# Mutating a nanobody against a biotin carboxyl carrier protein

## The starting design

The target is the biotin carboxyl carrier protein subunit of acetyl-CoA carboxylase from Bacteroidota, and the binder is a 126-residue nanobody. Every structure and binding outcome here is inferred by computation, not observed in an experiment.

Target sequence: MDQLIKAMGYADKKIQAFKELKAPMPGLILEIQVSEGQDIEEGDTLLILEAMKMENVIKAPGSGKVKRILLEKGAKVDKNEVIIEMA

Starting nanobody: DVQLVESGGGLVQAGGSLRVSCAASGRTSDIKLTGWFRQAPGKEREFVAAITSDGLIEYYADSVKGRFTISRDSAKNTVYLQMNSLKPEDTAVYYCAAIVTPIPDDFNEPELYNYWGQGTQVTVSS

Folding the sequences together gives this model.
Amino acid sequence: MDQLIKAMGYADKKIQAFKELKAPMPGLILEIQVSEGQDIEEGDTLLILEAMKMENVIKAPGSGKVKRILLEKGAKVDKNEVIIEMA
Amino acid sequence: DVQLVESGGGLVQAGGSLRVSCAASGRTSDIKLTGWFRQAPGKEREFVAAITSDGLIEYYADSVKGRFTISRDSAKNTVYLQMNSLKPEDTAVYYCAAIVTPIPDDFNEPELYNYWGQGTQVTVSS
Repeated sequence: MDQLIKAMGYADKKIQAFKELKAPMPGLILEIQVSEGQDIEEGDTLLILEAMKMENVIKAPGSGKVKRILLEKGAKVDKNEVIIEMA
Repeated sequence: DVQLVESGGGLVQAGGSLRVSCAASGRTSDIKLTGWFRQAPGKEREFVAAITSDGLIEYYADSVKGRFTISRDSAKNTVYLQMNSLKPEDTAVYYCAAIVTPIPDDFNEPELYNYWGQGTQVTVSS
């Protein structure tokens, strides 16, 4: 019980069931590895973003179901742009 | 203060695999990003990979993508670099480094890392 409440005290930093996946930096979406309606678990790879000389592999912060995927492979994103919504 | 200790380096044949580890101690809750750099003889230290302290974002240099995987065991305050399909050009001293400030946009620059380990030698023979 109380670890979730304490984690929610930290959740301004990290965790409850997450509602959105936002781009951590500007870049190009190379892959989206999940589909609308898919159940995911913490640590699952959601997408790969290319930025400068780096491949950015972005993982799920918690479990849940993908509601919508707002952008597609090949799209350019800005920092903090929402890419995936969770149910 | 944060202390970082690398281990797991060694000699491996081309095409082989090796895992190096970076154990963190001290004020480990201050760490925002843990990265791996490498330095080959006569070359500048170059970015290899990094992982955020929450484990949710992994970063890879183009030269190692698809071959190297960074991971974190938060219970052990340890970051791993699994190196597969090794090539002779991967031969280098591998350094673990940590950022304890908000992560800057250019974290591929070694000057922006607050703490460094001693390095571990990885040698890939043909």

Residues are numbered sequentially along each chain, not by an antibody scheme.

The nanobody lays CDR2 and the adjoining framework along a target strand. Binder Leu56, Glu58 and Tyr60 make backbone hydrogen bonds with target Lys59, Val57 and Glu55, respectively, much as neighboring strands do in a β-sheet. Binder Phe47, Tyr59 and Phe107 gather around target Met54, while binder Asp62 sits near the like-charged target Glu50.

Each design is compared with the parent, meaning the best design so far.

## Design 1: L56Q/D105M

Besides its backbone bond, CDR2 residue Leu56 packs against target Lys59 and Pro61. Asp105, in CDR3, only grazes target Lys79. If the binder takes on L56Q/D105M, its engagement with the target will likely be severely impaired.

The complex cannot be placed with confidence. Glutamine may suit the proline ring less well than leucine, and methionine gives up a negative charge near a lysine, but the two effects cannot be separated.

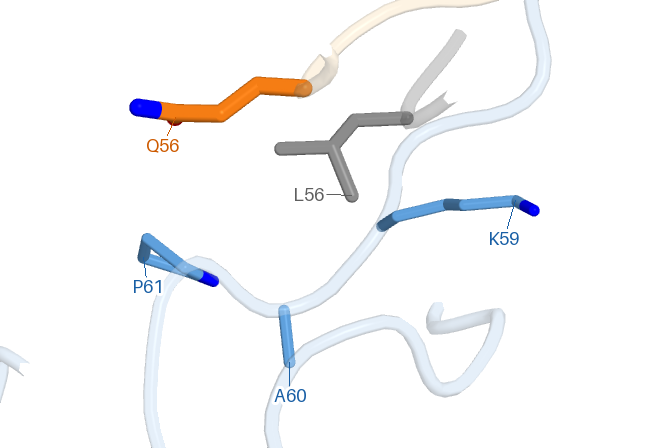
L56Q beside target Lys59, Ala60 and Pro61, with the old side chain gray, the new one orange and target residues blue. Dashes in these pictures mark polar contacts in a single prediction; the description keeps to bonds found in a majority of the models.

## Design 2: E58K

Binder Glu58, in CDR2, bonds to target Val57 through its backbone, while its side chain packs on target Lys59 and forms a salt bridge with it. Should the binder carry E58K, its affinity is predicted to fall sharply.

No reliable pose emerges. The likely cause is that charge reversal removes the salt bridge and sets one lysine against another.

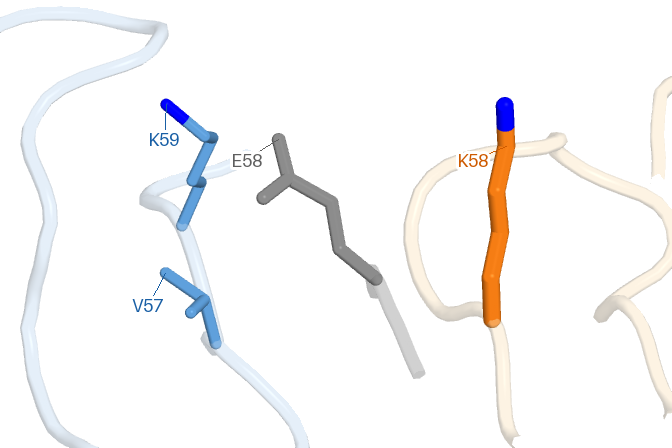
E58K with target Val57 and Lys59.

## Design 3: I57V

Ile57, in the middle of the binder's CDR2 stretch, rests on target Pro24. The I57V mutation is expected to make a poorer binder than the parent.

Its position on the target is uncertain. Valine keeps the β-branching that suits a strand but is one carbon shorter, so it may not fill the space against the proline.

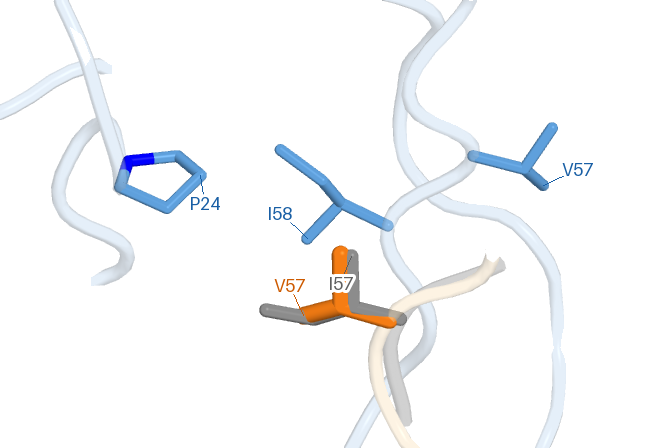
I57V with target Pro24, Val57 and Ile58.

## Design 4: E58N

This design replaces binder Glu58, the salt-bridge partner of target Lys59, with a shorter, neutral amide. If the binder undergoes E58N, its complex is expected to form much less readily.

Again there is no trustworthy pose. Asparagine brings no repulsion, which suggests that avoiding a positive charge is not enough: glutamate's negative charge, its reach, or both seem to matter.

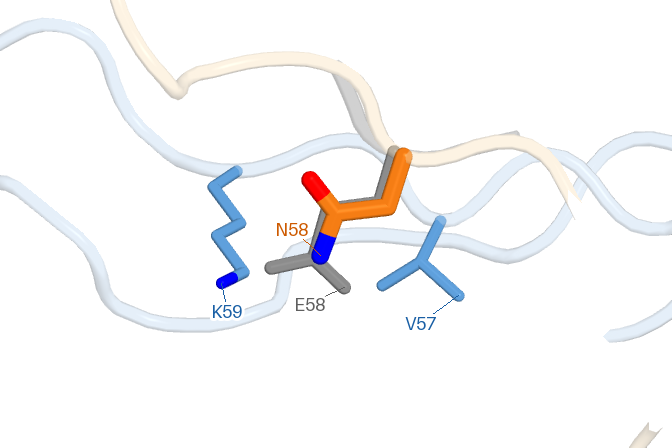
E58N with target Val57 and Lys59.

## Design 5: E58Q/Y59L

Next to Glu58 and its salt bridge, binder Tyr59 spreads across target Met25, Met54 and Asn56. The binder carrying E58Q/Y59L is predicted to underperform the parent by a wide margin.

The modelled complex is too uncertain to read. Glutamine keeps glutamate's length without its charge, and leucine lacks the broad ring that lies against the methionines. Either loss could be responsible.

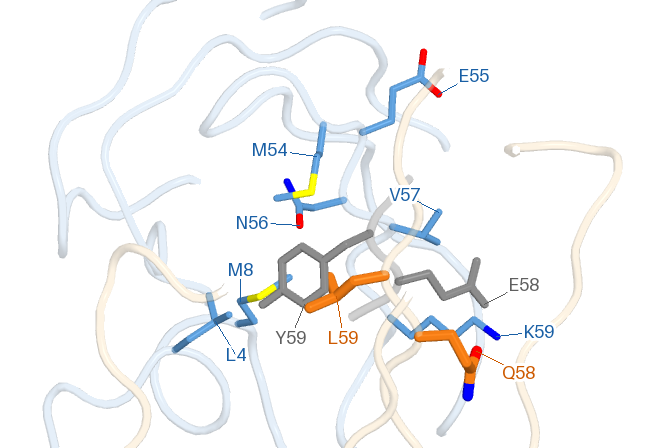
E58Q/Y59L with target residues including Met54, Asn56, Val57 and Lys59.

## Design 6: G55P/L56K

In CDR2, binder Gly55 just brushes target Lys59, and Leu56 packs on that lysine and Pro61. With G55P/L56K, engagement with the target will likely be greatly weakened.

No dependable pose is found. Proline may forbid a backbone shape that glycine allows, and the new lysine puts positive charge near target Lys59. Neither mutation is tested alone.

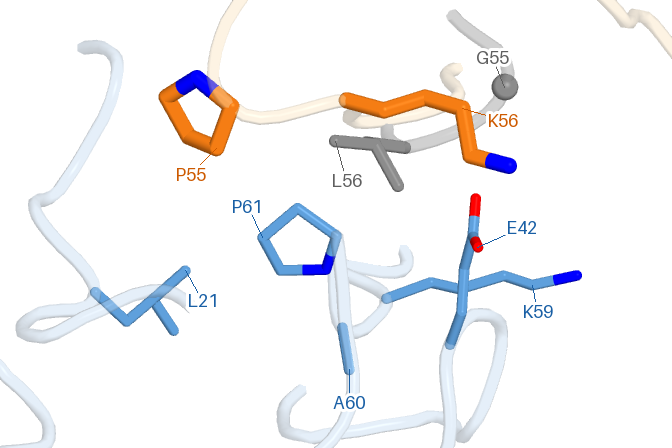
G55P/L56K with target residues including Lys59, Ala60 and Pro61.

## Design 7: F107Y

Binder Phe107, in CDR3, packs against target Met54. Should the binder carry F107Y, its computed affinity drops.

The nanobody has no well-defined placement. Tyrosine adds only a hydroxyl, so perhaps this spot has no room or hydrogen-bond partner for it.

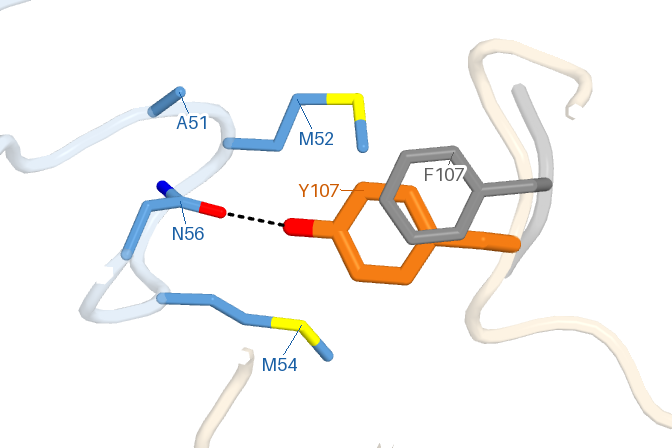
F107Y with target Ala51, Met52, Met54 and Asn56.

## Design 8: L56I/I57F

Binder Leu56 lies against target Lys59 and Pro61, and Ile57 against target Pro24. The L56I/I57F design is predicted to bind less well than the parent.

The pose is again unresolved. Both replacements are hydrophobic, so shape is the more plausible problem, whether from the shifted branch at 56 or the larger ring at 57.

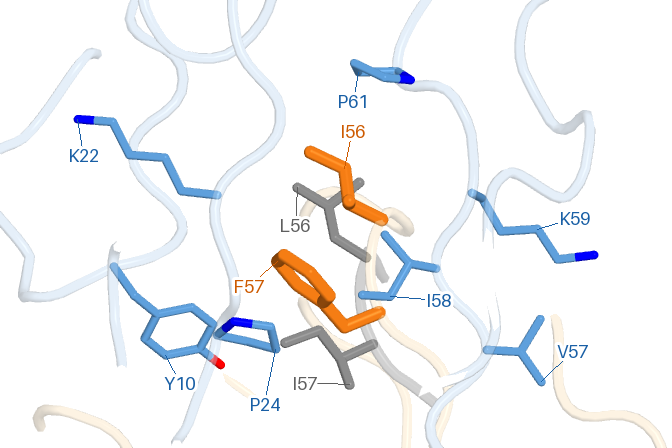
L56I/I57F with target residues including Pro24, Ile58, Lys59 and Pro61.

## Design 9: E58Y/F107W

Binder Glu58 pairs with target Lys59, and Phe107 touches target Met54. If the binder undergoes E58Y/F107W, the complex is predicted to form far less readily.

No convincing pose results. As in every other replacement of Glu58, the negative charge is gone, which could be explanation enough. Tryptophan's own effect is unknown.

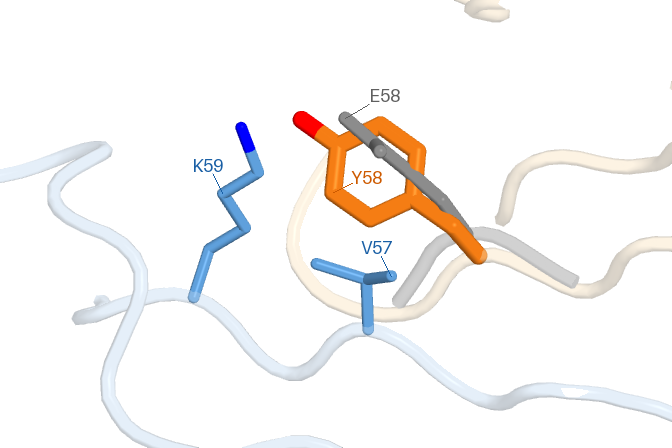
E58Y with target Val57 and Lys59, the variant laid onto the parent's pose.

## Design 10: T101G/F107P

Both mutations lie in CDR3, where Thr101 has no lasting target contact and Phe107 leans on target Met54. The binder carrying T101G/F107P is predicted to outperform the parent, and it becomes the new parent.

Pro107 still packs on Met54, and Gly101 stays off the target. Elsewhere, binder Ile57 gains contact with target Ile58, and binder Asp106 with target Met52. Glycine loosens a backbone and proline restricts it, so the pair may reshape the loop, though neither can be credited alone.

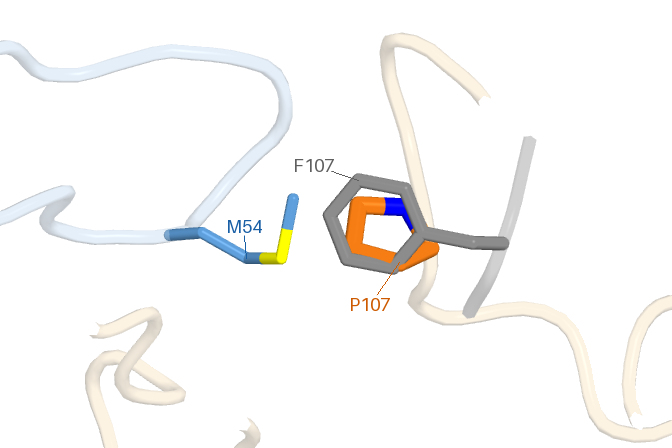
F107P with target Met54.

## Design 11: Y113F

Binder Tyr113, near the end of CDR3, makes no persistent contact with the target. If the binder takes on Y113F, its engagement will likely be greatly enhanced, so this mutation is carried forward too.

Phe113 also stays clear of the target, yet the interface shifts. Binder Asp106 and Asn108 now pack on target Met54 as Pro107 draws back, and binder Ile57 reaches target Met25. Removing the hydroxyl may change how CDR3 settles against the nanobody's body, but no direct contact explains the gain.

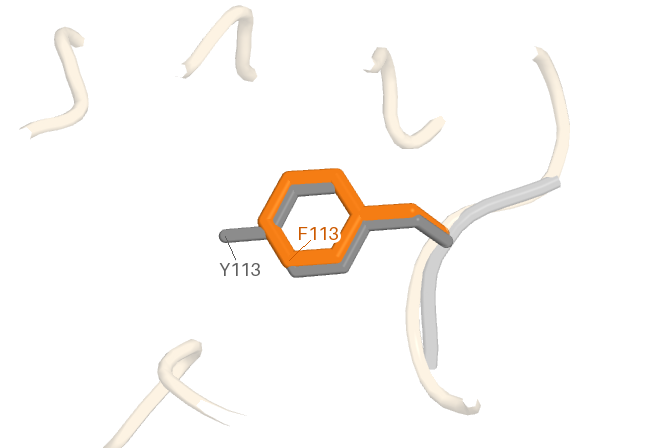
Y113F, with no target residue close enough to be drawn.

## Design 12: D106G/P107T

In this parent's CDR3, Asp106 packs on target Met52 and Met54, while Pro107 only skims Met54. Should the binder carry D106G/P107T, its affinity is expected to fall steeply.

Gly106 retains only a faint contact with Met52, and Thr107 a faint one with Met54. Binder Tyr59 and Asp105 lose target Met25, and binder Asp62 loses target Lys53. Removing a packing side chain and a rigid proline together probably loosens the loop and its surroundings.

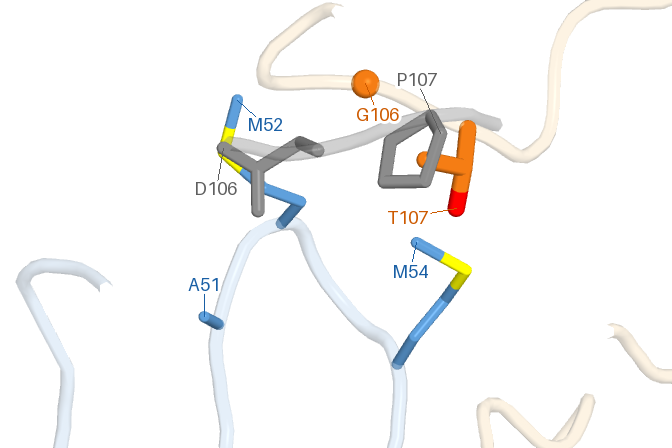
D106G/P107T with target Ala51, Met52 and Met54.

## Design 13: D105E

Binder Asp105 now packs on target Met25 and forms a salt bridge with target Lys79. D105E is predicted to give a weaker binder than the parent.

Glu105 touches target Pro26 instead, losing both earlier interactions. The charge is unchanged, so the extra methylene presumably carries the carboxylate out of position.

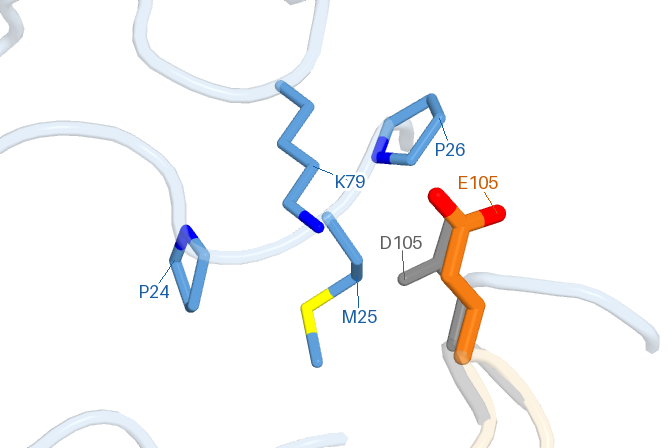
D105E with target Pro24, Met25, Pro26 and Lys79.

## Design 14: D106Y

Binder Asp106 holds a charged side chain against nonpolar target Met52 and Met54. If the binder undergoes D106Y, its complex is predicted to form more readily, and this design becomes the parent.

Tyr106 keeps both methionines, adds target Met25 and Ala51, and hydrogen-bonds to the backbone of target Pro26. Binder Asp105 gains packing on target Lys79, although binder Tyr59 loses target Met54. An aromatic ring probably suits this methionine-rich patch better than a carboxylate, which is costly to strip of water.

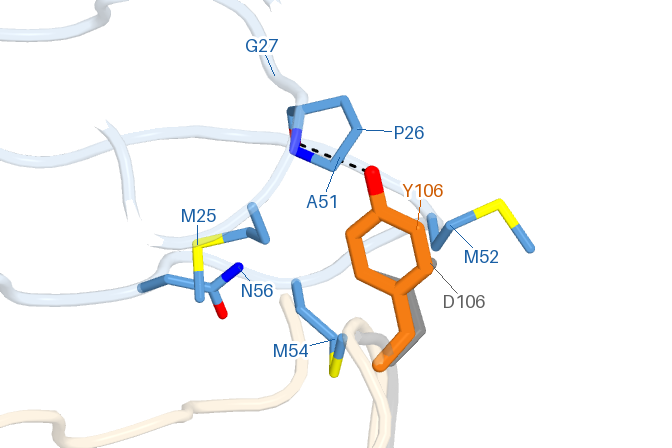
D106Y with target residues including Met25, Pro26, Ala51, Met52 and Met54.

## Design 15: Y106W

Binder Tyr106 packs on target Met25, Ala51, Met52 and Met54 and bonds to the Pro26 backbone. The binder carrying Y106W is predicted to fall far short of the parent.

Trp106 keeps Ala51, Met52 and Met54 and packs on Pro26, but loses Met25 and the hydrogen bond. The fused rings may be too broad to seat as a single ring does.

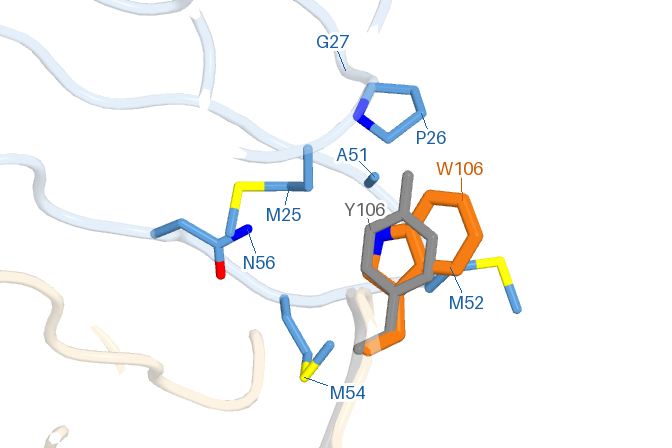
Y106W with target residues including Met25, Pro26, Ala51, Met52 and Met54.

## Design 16: L56Y/Y106F

Binder Leu56 packs on target Pro61 and bonds to the target Lys59 backbone, while Tyr106 occupies the methionine patch and bonds to target Pro26. With L56Y/Y106F, engagement will likely be about the same, and the parent is retained.

Tyr56 keeps leucine's contacts and adds packing and a hydrogen bond with target Glu42. Phe106 keeps tyrosine's packing and touches Pro26, without the hydrogen bond. Both mutations may be neutral, or a gain at one may offset a loss at the other.

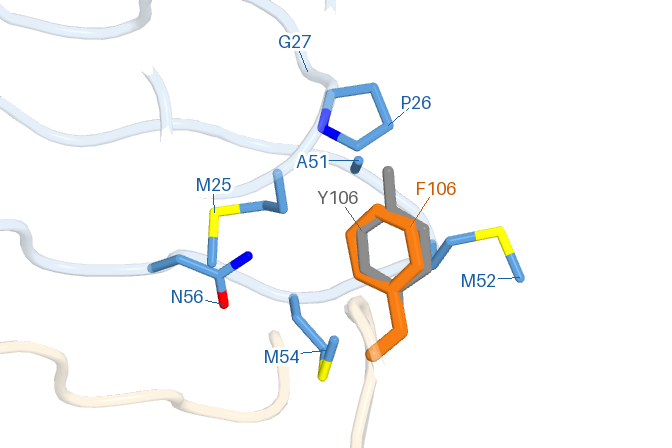
Y106F with target residues including Met25, Pro26, Ala51, Met52 and Met54.

## The best design

Design 14, carrying T101G/D106Y/F107P/Y113F, is the best overall. It is predicted to bind far better than the start, with a confidently modelled interface.

Final nanobody: DVQLVESGGGLVQAGGSLRVSCAASGRTSDIKLTGWFRQAPGKEREFVAAITSDGLIEYYADSVKGRFTISRDSAKNTVYLQMNSLKPEDTAVYYCAAIVGPIPDYPNEPELFNYWGQGTQVTVSS

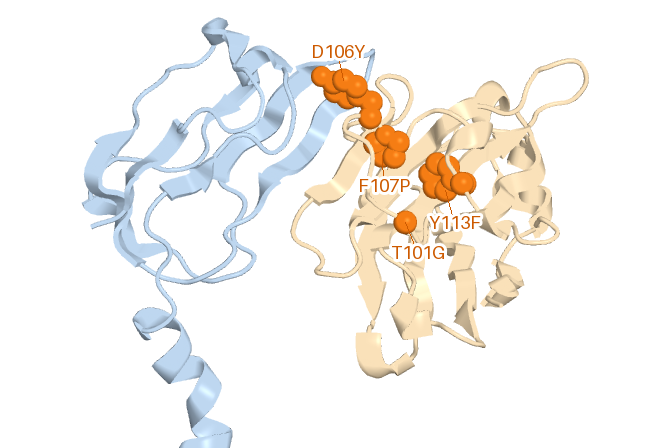
The whole final complex, with the target pale blue, the binder pale orange and side chains that differ from the start as orange spheres.

## What this target wants from a binder

The predictions favor keeping the backbone pairing of binder residues 56, 58 and 60 with the target strand. Along it, they favor glutamate at 58 for target Lys59 and isoleucine at 57 for target Pro24 and Ile58. Leu56 covers target Pro61, where tyrosine may also serve, and Tyr59 lies on target Met25 and Asn56. In the framework, Phe47 packs on target Met54 and Lys65 forms a salt bridge with target Glu55, though neither is varied.

In CDR3, they favor a short acid at 105 for target Lys79 and a single aromatic ring at 106 for the patch of target Met25, Ala51, Met52 and Met54. Tyrosine is the best-supported choice there. Gly101 with Pro107, and Phe113, are also favored, probably because they shape the loop.

The predictions argue against removing or reversing the charge at binder position 58, shortening Ile57, lengthening Asp105, placing tryptophan at 106, or introducing Gly106 and Thr107 together.